Engineer: What surface of the target does the binder cover?

Analyst: A patch of strands and neighbouring loops on a bacterial VOC family protein, with exposed hydrophobic side chains and arginines at its edges. The binder is an 86-residue minibinder. Every structure and outcome here, whether up, down or level, is computed rather than measured.

Engineer: The target sequence is: MQVSKDSIDLGIIVTDEKAAVGFYRDTLGLEWEGELALPGGRMYRLKCGTTVIKLVKLERTPTAKPEPGGPMRGLGYRYFTISVPDIRGLVAQLEAKGVRPTVPVTEFRPGVTIAMVTDPEGNTIEFLQNT

The starting binder is: MFPKSEFRERIKILLIQLYFWLADNPDADEQDREEVKMLIKQARRVLRRLSNDDDEDEEVDESDERLFRRMIRFLRRNGYDDVVEQ

The two are predicted to dock like this:
């Protein structure tokens, strides 16, 4: 298999598109790409490097929710990672905006530092600084 | 006993799970919540110590293994046994 793009995109079904867009665009500061109508819903697109995070609001909002209890408590897509050059600076900015990390800044090995936050839908995002 | 490199990866998983337990259980028994906070504190100290260690193949000591087993025991008691077995 050959790919024509160096990254995958992510689809996230959301119940509250205003909160979700507010978090990814305004709180995280991701680049707004645009929105478009879909059959049965609407997609809001945010760029994270070459990845597009696709926030999808369906006309019929599903009631099933992902398994709670963190990234290791269930099968399936449980978290995704955004690599960042300054994790401590990023987390300080998020805390100033009222986002408290579920897992605070933690160096697990020399040069490998993570933190985890939860988005408005309960999804886990890992930030990673690798130096 | 584990090599320090393997131990670090195992502690990472348990530490993340303890943080999520704490976030998901604000109304849990205060004694359990304090136990989790203490386990987290101890695990973070071990990770800092191992991050400054040059010998990745050296085995961890008995106190580090006891901490690991206490973390597993807490998580199993609280229904996280499907995570800690892997």
């Amino acid at each position: 298999m050959q790919v024509s793009k160096d990254s995958i995109d992510l689809g996230i079904i959301v119940t509250d598109e205003k909160a979700a867009v507010g978090f990814y665009r305004d709180t995280l500061g991701l680049e707004w790409e645009g929105e478009l109508a879909l059959p049965g819903g609407r997609m809001y697109r945010l760029k994270c490097g070459t990845t597009v995070i696709k926030l999808v609001k369906l006309e019929r909002t599903p009631t099933a929710k992902p398994e709670p209890g963190g990234p290791m408590r269930g099968l399936g897509y449980r978290y995704f990672t955004i690599s960042v050059p300054d994790i401590r600076g990023l987390v300080a900015q998020l805390e100033a905006k009222g986002v408290r990390p579920t897992v605070p800044v933690t160096e697990f090995r020399p040069g490998v530092t993570i933190a985890m936050v939860t988005d408005p839908e309960g999804n886990t995002i890992e930030f990673l600084q690798n130096t | 006993m584990f090599p320090k490199s393997e131990f670090r990866e195992r502690i990472k998983i348990l530490l993340i799970q303890l943080y999520f337990w704490l976030a998901d259980n604000p109304d849990a028994d205060e004694q359990d919540r304090e136990e989790v906070k203490m386990l987290i504190k101890q695990a973070r100290r071990v990770l800092r110590r191992l991050s400054n260690d040059d010998d990745e193949d050296e085995e961890v000591d008995e106190s580090d293994e006891r901490l690991f087993r206490r973390m597993i025991r807490f998580l199993r008691r609280n229904g996280y046994d499907d995570v800690v077995e892997q």

Each mutant is compared with the parent sequence, the best design so far. What happens with Leu15 to Ile, Phe20 to Leu and Arg44 to Lys?

Analyst: A large predicted loss, with no reliable pose. In the parent sequence, Leu15 touches the target's Phe108, Phe20 lies against a patch including Pro71, Val103 and Met116, and Arg44 hydrogen-bonds to Thr106 and the Val105 backbone. The three effects cannot be separated.

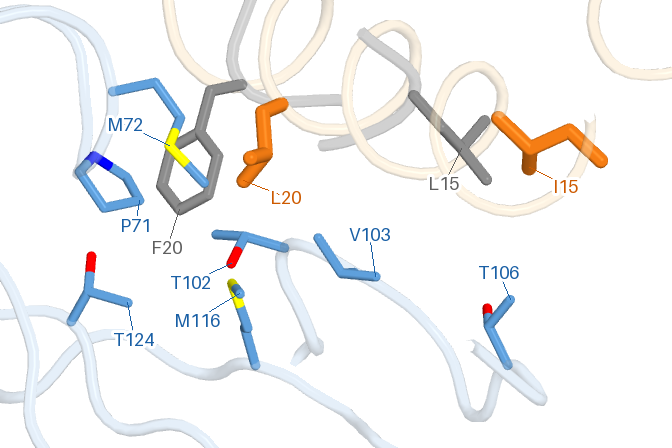
Phe20 to Leu and Leu15 to Ile near the target's Pro71, Val103 and Met116, with old side chains gray, new ones orange and target residues blue. The close-ups each come from a single predicted structure, whose polar contacts are dashed; a bond that most other predictions lack is treated as absent in the text.

Engineer: What about Glu9 to Leu, Ile16 to Leu and Tyr19 to Asn?

Analyst: This mutant scores far below the parent sequence and has no dependable pose. Glu9's salt bridge to the target's Arg109 becomes impossible, Ile16 changes shape beside Met72 and Met116, and Tyr19's ring no longer covers Val103 and Pro104. Any of these could matter.

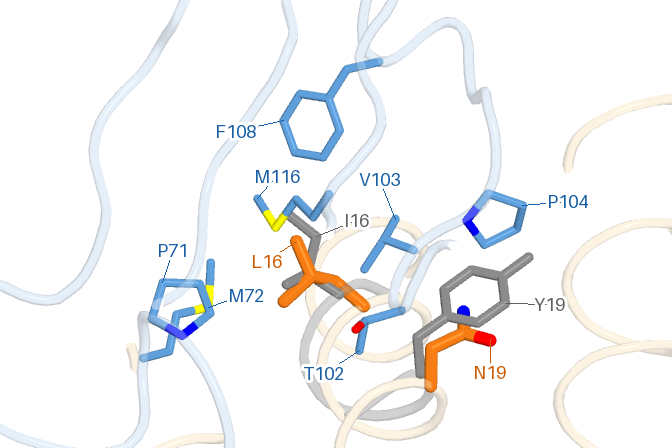
Ile16 to Leu and Tyr19 to Asn near the target's Met72, Val103 and Pro104.

Engineer: And Lys12 to Phe?

Analyst: Predicted affinity increases, and this becomes the parent sequence. Lysine rests only on the target's Phe108, whereas phenylalanine also reaches Thr106 and Ile114. A ring probably suits this largely nonpolar spot better than a charged chain, even though Ile16 and Leu47 give up some packing.

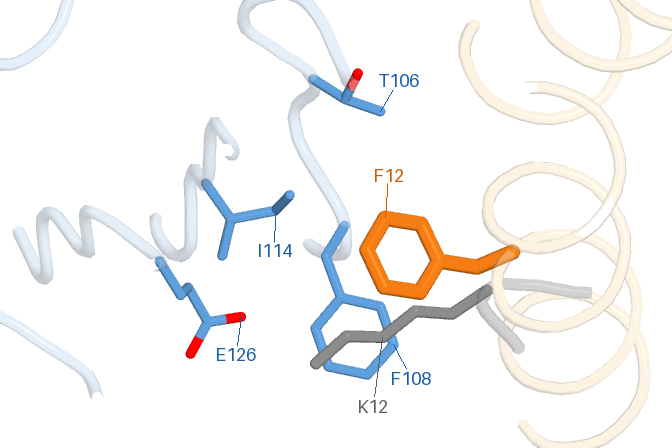
Lys12 to Phe beside the target's Thr106, Phe108 and Ile114.

Engineer: How does Gln42 to Glu fare?

Analyst: It scores level with the parent sequence and is not kept. Neither side chain, on the binder's second helix, makes lasting contact with the target.

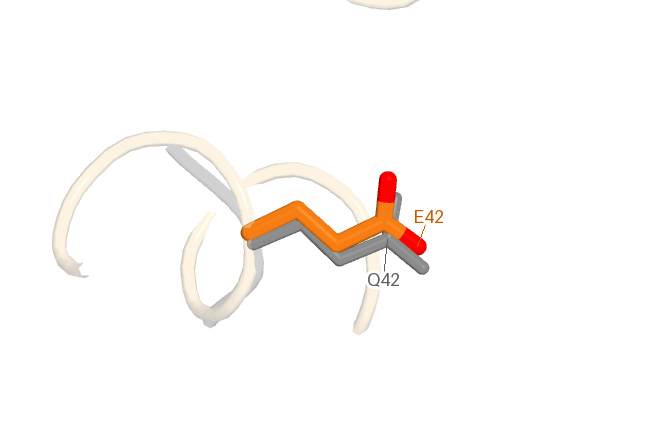
Gln42 to Glu, with no target residue close enough to draw.

Engineer: Leu47 to His?

Analyst: That gives a predicted loss. Leucine grazes the target's Thr106, and histidine only brushes Thr106, Glu107 and Phe108. Meanwhile, the binder's Arg44 loses its hydrogen bond to the target's Val105 backbone, so the polar ring may disturb its neighbour while adding little itself.

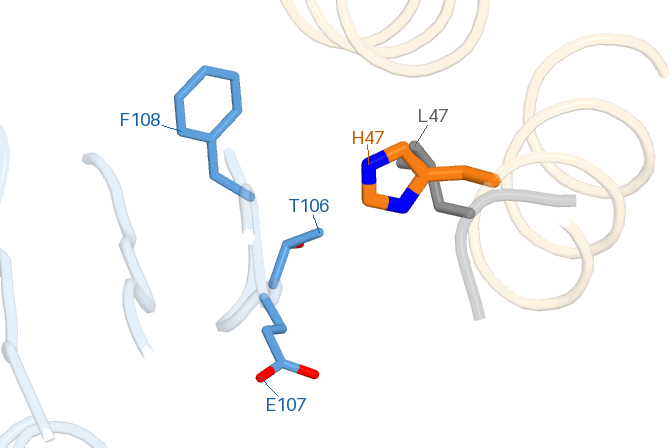
Leu47 to His beside the target's Thr106, Glu107 and Phe108.

Engineer: What do Ile13 to Met, Trp21 to Phe and Asn78 to Gln do?

Analyst: Predicted affinity holds steady, so the parent sequence stays. Methionine sits against the target's Met72 as isoleucine does, and positions 21 and 78 stay off the interface. The binder's Gln17 and Val83 pick up contacts around the target's Gly69 and Arg73, without evident benefit.

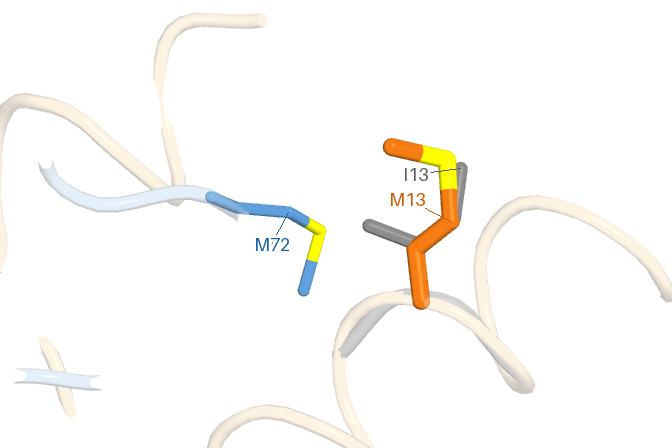
Ile13 to Met beside the target's Met72.

Engineer: And Ala23 to Lys?

Analyst: There is no appreciable predicted change, and it is dropped. Alanine just reaches the target's Thr102, while lysine lies against it. That extra contact apparently counts for little.

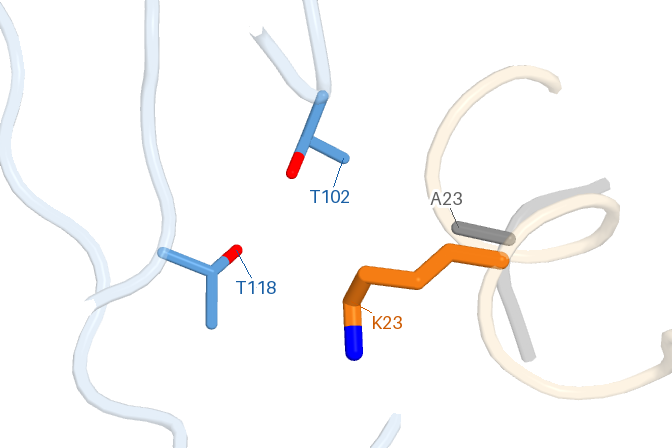
Ala23 to Lys near the target's Thr102 and Thr118.

Engineer: How about Phe20 to Met, Arg44 to Leu and Leu47 to Lys?

Analyst: Predicted affinity decreases sharply. Met20 keeps part of the ring's footprint but misses the target's Gly69, Val103 and Thr124. Leu44 cannot make arginine's hydrogen bonds. Lys47 gains one to the target's Glu107 backbone, which seemingly cannot compensate.

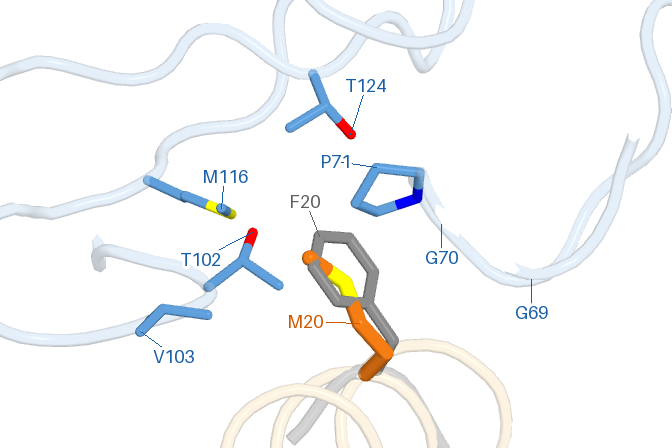
Phe20 to Met among the target's Gly70, Pro71, Thr102 and Met116.

Engineer: Glu56 to Asp?

Analyst: The mutant scores about the same as the parent sequence, which stays. This binder loop position has no stable target contact with either acid.

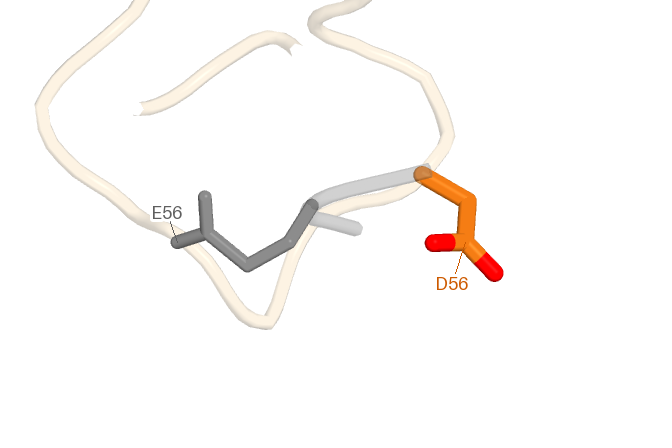
Glu56 to Asp, with the old binder laid onto the new pose and no target residue close enough to draw.

Engineer: What about Arg8 to Lys, Glu9 to Asp and Phe20 to Ile?

Analyst: The predicted loss is large, and no trustworthy pose emerges. In the parent sequence, Arg8 only skims the target's Phe108 and Arg109, while Glu9 pairs with Arg109. Both changes preserve charge, making the loss of Phe20's broad ring the likeliest cause, though it is not isolated.

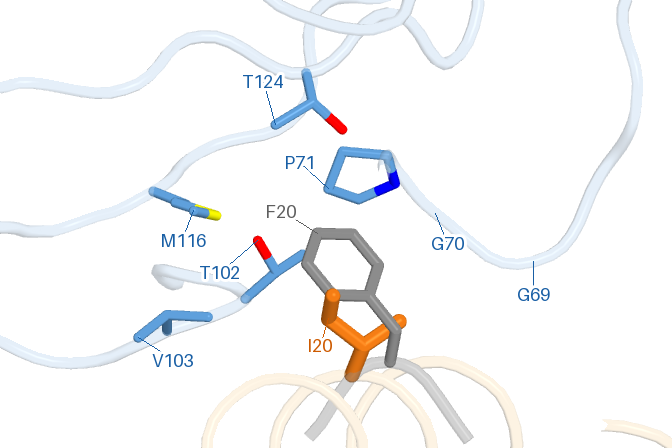
Phe20 to Ile near the target's Pro71, Val103 and Met116.

Engineer: And Tyr19 to Gln, Ser51 to Trp and Tyr80 to Asp?

Analyst: Together they score far below the parent sequence. Gln19 keeps the target's Val103 but loses Pro104. Trp51 presses on Glu107, Arg109 and Pro110, which serine only grazes. Asp80 trades packing on the target's Arg73 for a salt bridge, and the binder's Gly79 loses its backbone hydrogen bond to that arginine. The two tyrosines may be worth more than the new contacts, or tryptophan may be too bulky.

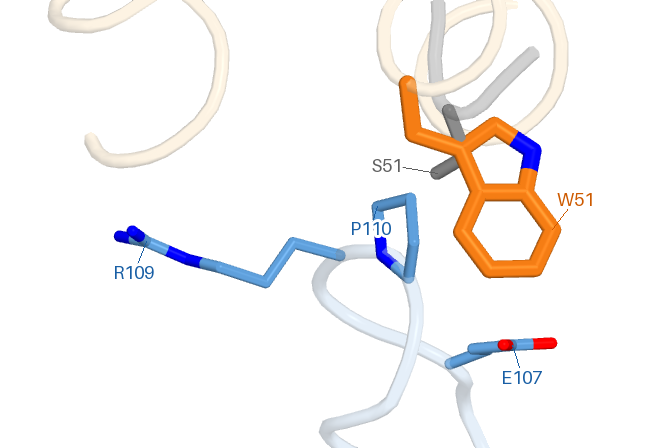
Ser51 to Trp beside the target's Glu107, Arg109 and Pro110.

Engineer: Glu9 to Asp, Ile13 to Met and Lys41 to Arg?

Analyst: The prediction is essentially unchanged, and none is carried forward. Asp9 keeps the salt bridge to the target's Arg109 but leaves Phe108, and the binder's Arg8 comes near Arg109's like charge. Met13 still meets the target's Met72, and position 41 makes no lasting contact. Aspartate seems tolerable, which points further to Phe20 in the earlier mutant containing Asp9.

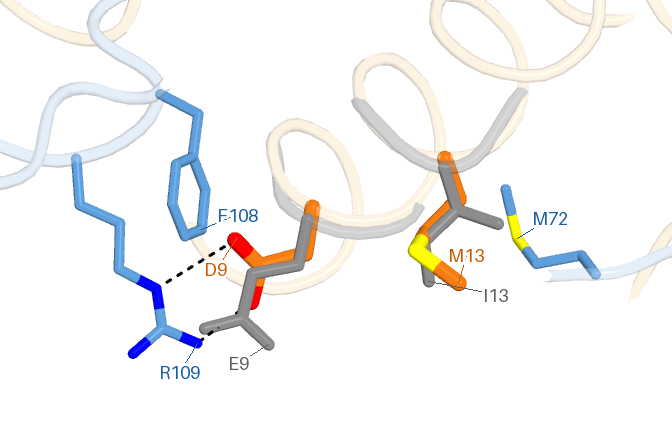
Glu9 to Asp and Ile13 to Met near the target's Met72, Phe108 and Arg109.

Engineer: What happens with Phe12 to Met, Phe20 to Leu and Ala23 to His?

Analyst: Predicted affinity decreases. The pose shifts, Met12 misses the target's Ile114, and Leu20 covers only Pro71, Met72 and Val103. His23 settles against Thr102, but the binder's Ile13 and Ile16 lose the target's Met72 and Met116, respectively. Giving up both rings plausibly loosens the fit.

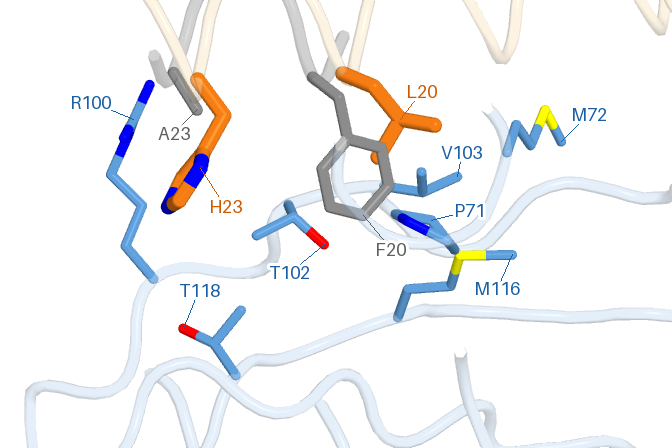
Phe20 to Leu and Ala23 to His near the target's Pro71, Thr102 and Val103.

Engineer: And Phe20 to Arg alone?

Analyst: A large predicted loss follows, leaving no credible pose. This isolates position 20. A flexible, charged chain is probably a poor substitute for a flat ring against the target's Pro71, Val103 and Met116.

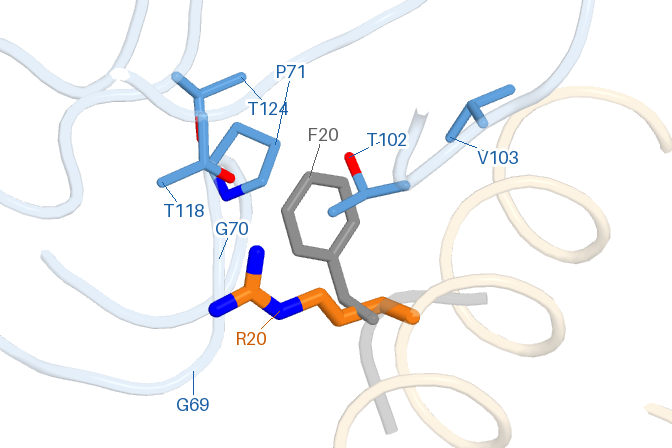
Phe20 to Arg near the target's Pro71, Thr102 and Val103.

Engineer: Arg8 to Thr, Phe20 to Val and Leu47 to Met?

Analyst: This mutant scores far below the parent sequence. Val20 reaches only the target's Gly69 and Gly70, and the binder's Asp24 loses its hydrogen bond to the Gly69 backbone. Thr8 remains marginal, while Met47 gains packing on the target's Phe108. Valine looks too small to fill the ring's place, though the other changes may contribute.

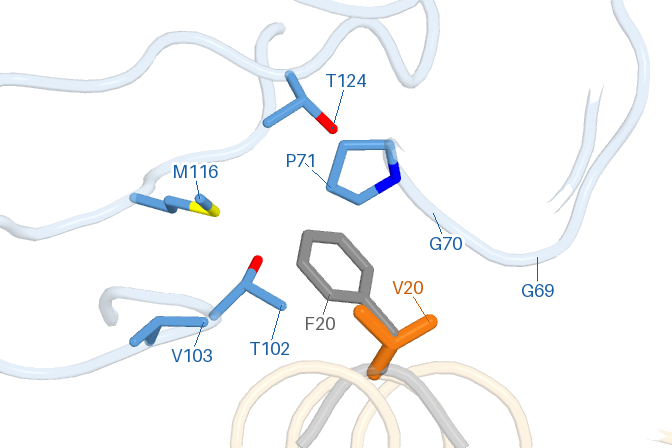
Phe20 to Val near the target's Gly69, Gly70 and Pro71.

Engineer: What about Ile13 to Met, Lys41 to Arg and Ser51 to Val?

Analyst: That is a predicted gain, and all three are kept. Where serine makes glancing contact, Val51 nestles against the target's Glu107, Phe108, Arg109 and Pro110. The binder's Leu47 regains Phe108 as Glu9 leaves it. Met13 stays on the target's Met72, and Arg41 remains off the interface. Those two changes appear earlier in a neutral mutant, so valine is the likely contributor, although it is never tested alone.

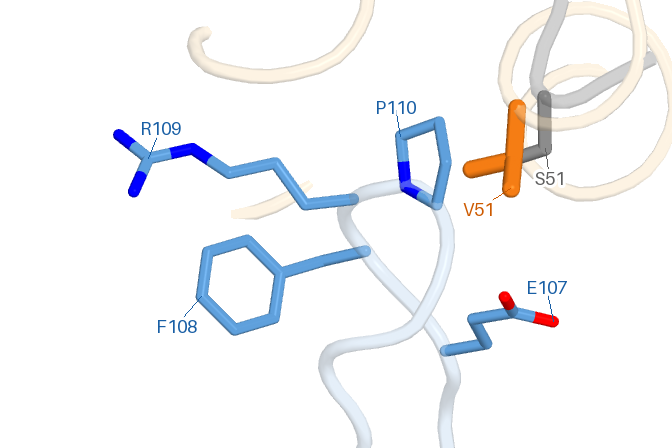
Ser51 to Val beside the target's Glu107, Phe108, Arg109 and Pro110.

Engineer: Which design is best overall?

Analyst: That one, combining Lys12 to Phe, Ile13 to Met, Lys41 to Arg and Ser51 to Val. It scores far above the start, with a confidently predicted interface.

Its sequence is: MFPKSEFRERIFMLLIQLYFWLADNPDADEQDREEVKMLIRQARRVLRRLVNDDDEDEEVDESDERLFRRMIRFLRRNGYDDVVEQ

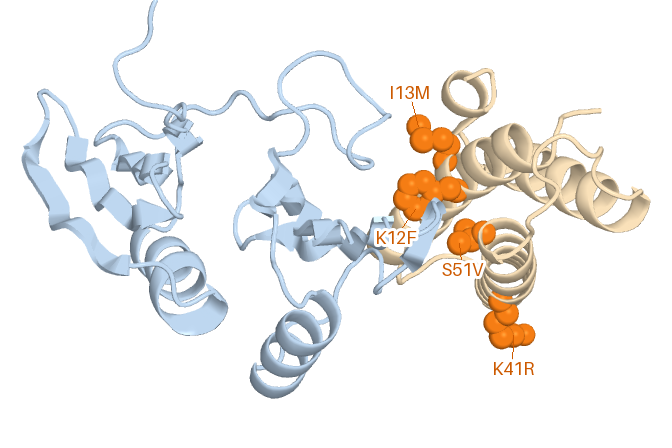
The final complex, with the target pale blue, the binder pale orange and side chains that differ from the start as orange spheres.

Engineer: So what does this target want from a binder?

Analyst: The predictions favor two aromatic anchors on the first helix: Phe12 against the target's Thr106, Phe108 and Ile114, and Phe20 against Pro71, Val103 and Met116. Around them, the binder's Ile16 and either isoleucine or methionine at 13 cover the target's Met72, while Tyr19 covers Val103 and Pro104. On the second helix, they favor nonpolar Leu47 and probably a compact valine at 51, beside the target's Phe108.

The best model also keeps polar partners, though their contributions are not isolated: an acid at binder position 9 for the target's Arg109, Asp24 for the Gly69 backbone, Arg44 for Val105 and Thr106, and Asp82, alongside Tyr80, for Arg73.

The predictions argue against histidine at 47 and, above all, against replacing Phe20, since every mutant lacking it scores below its parent sequence. Changes away from the interface, as at 42 and 56, offer no predicted benefit.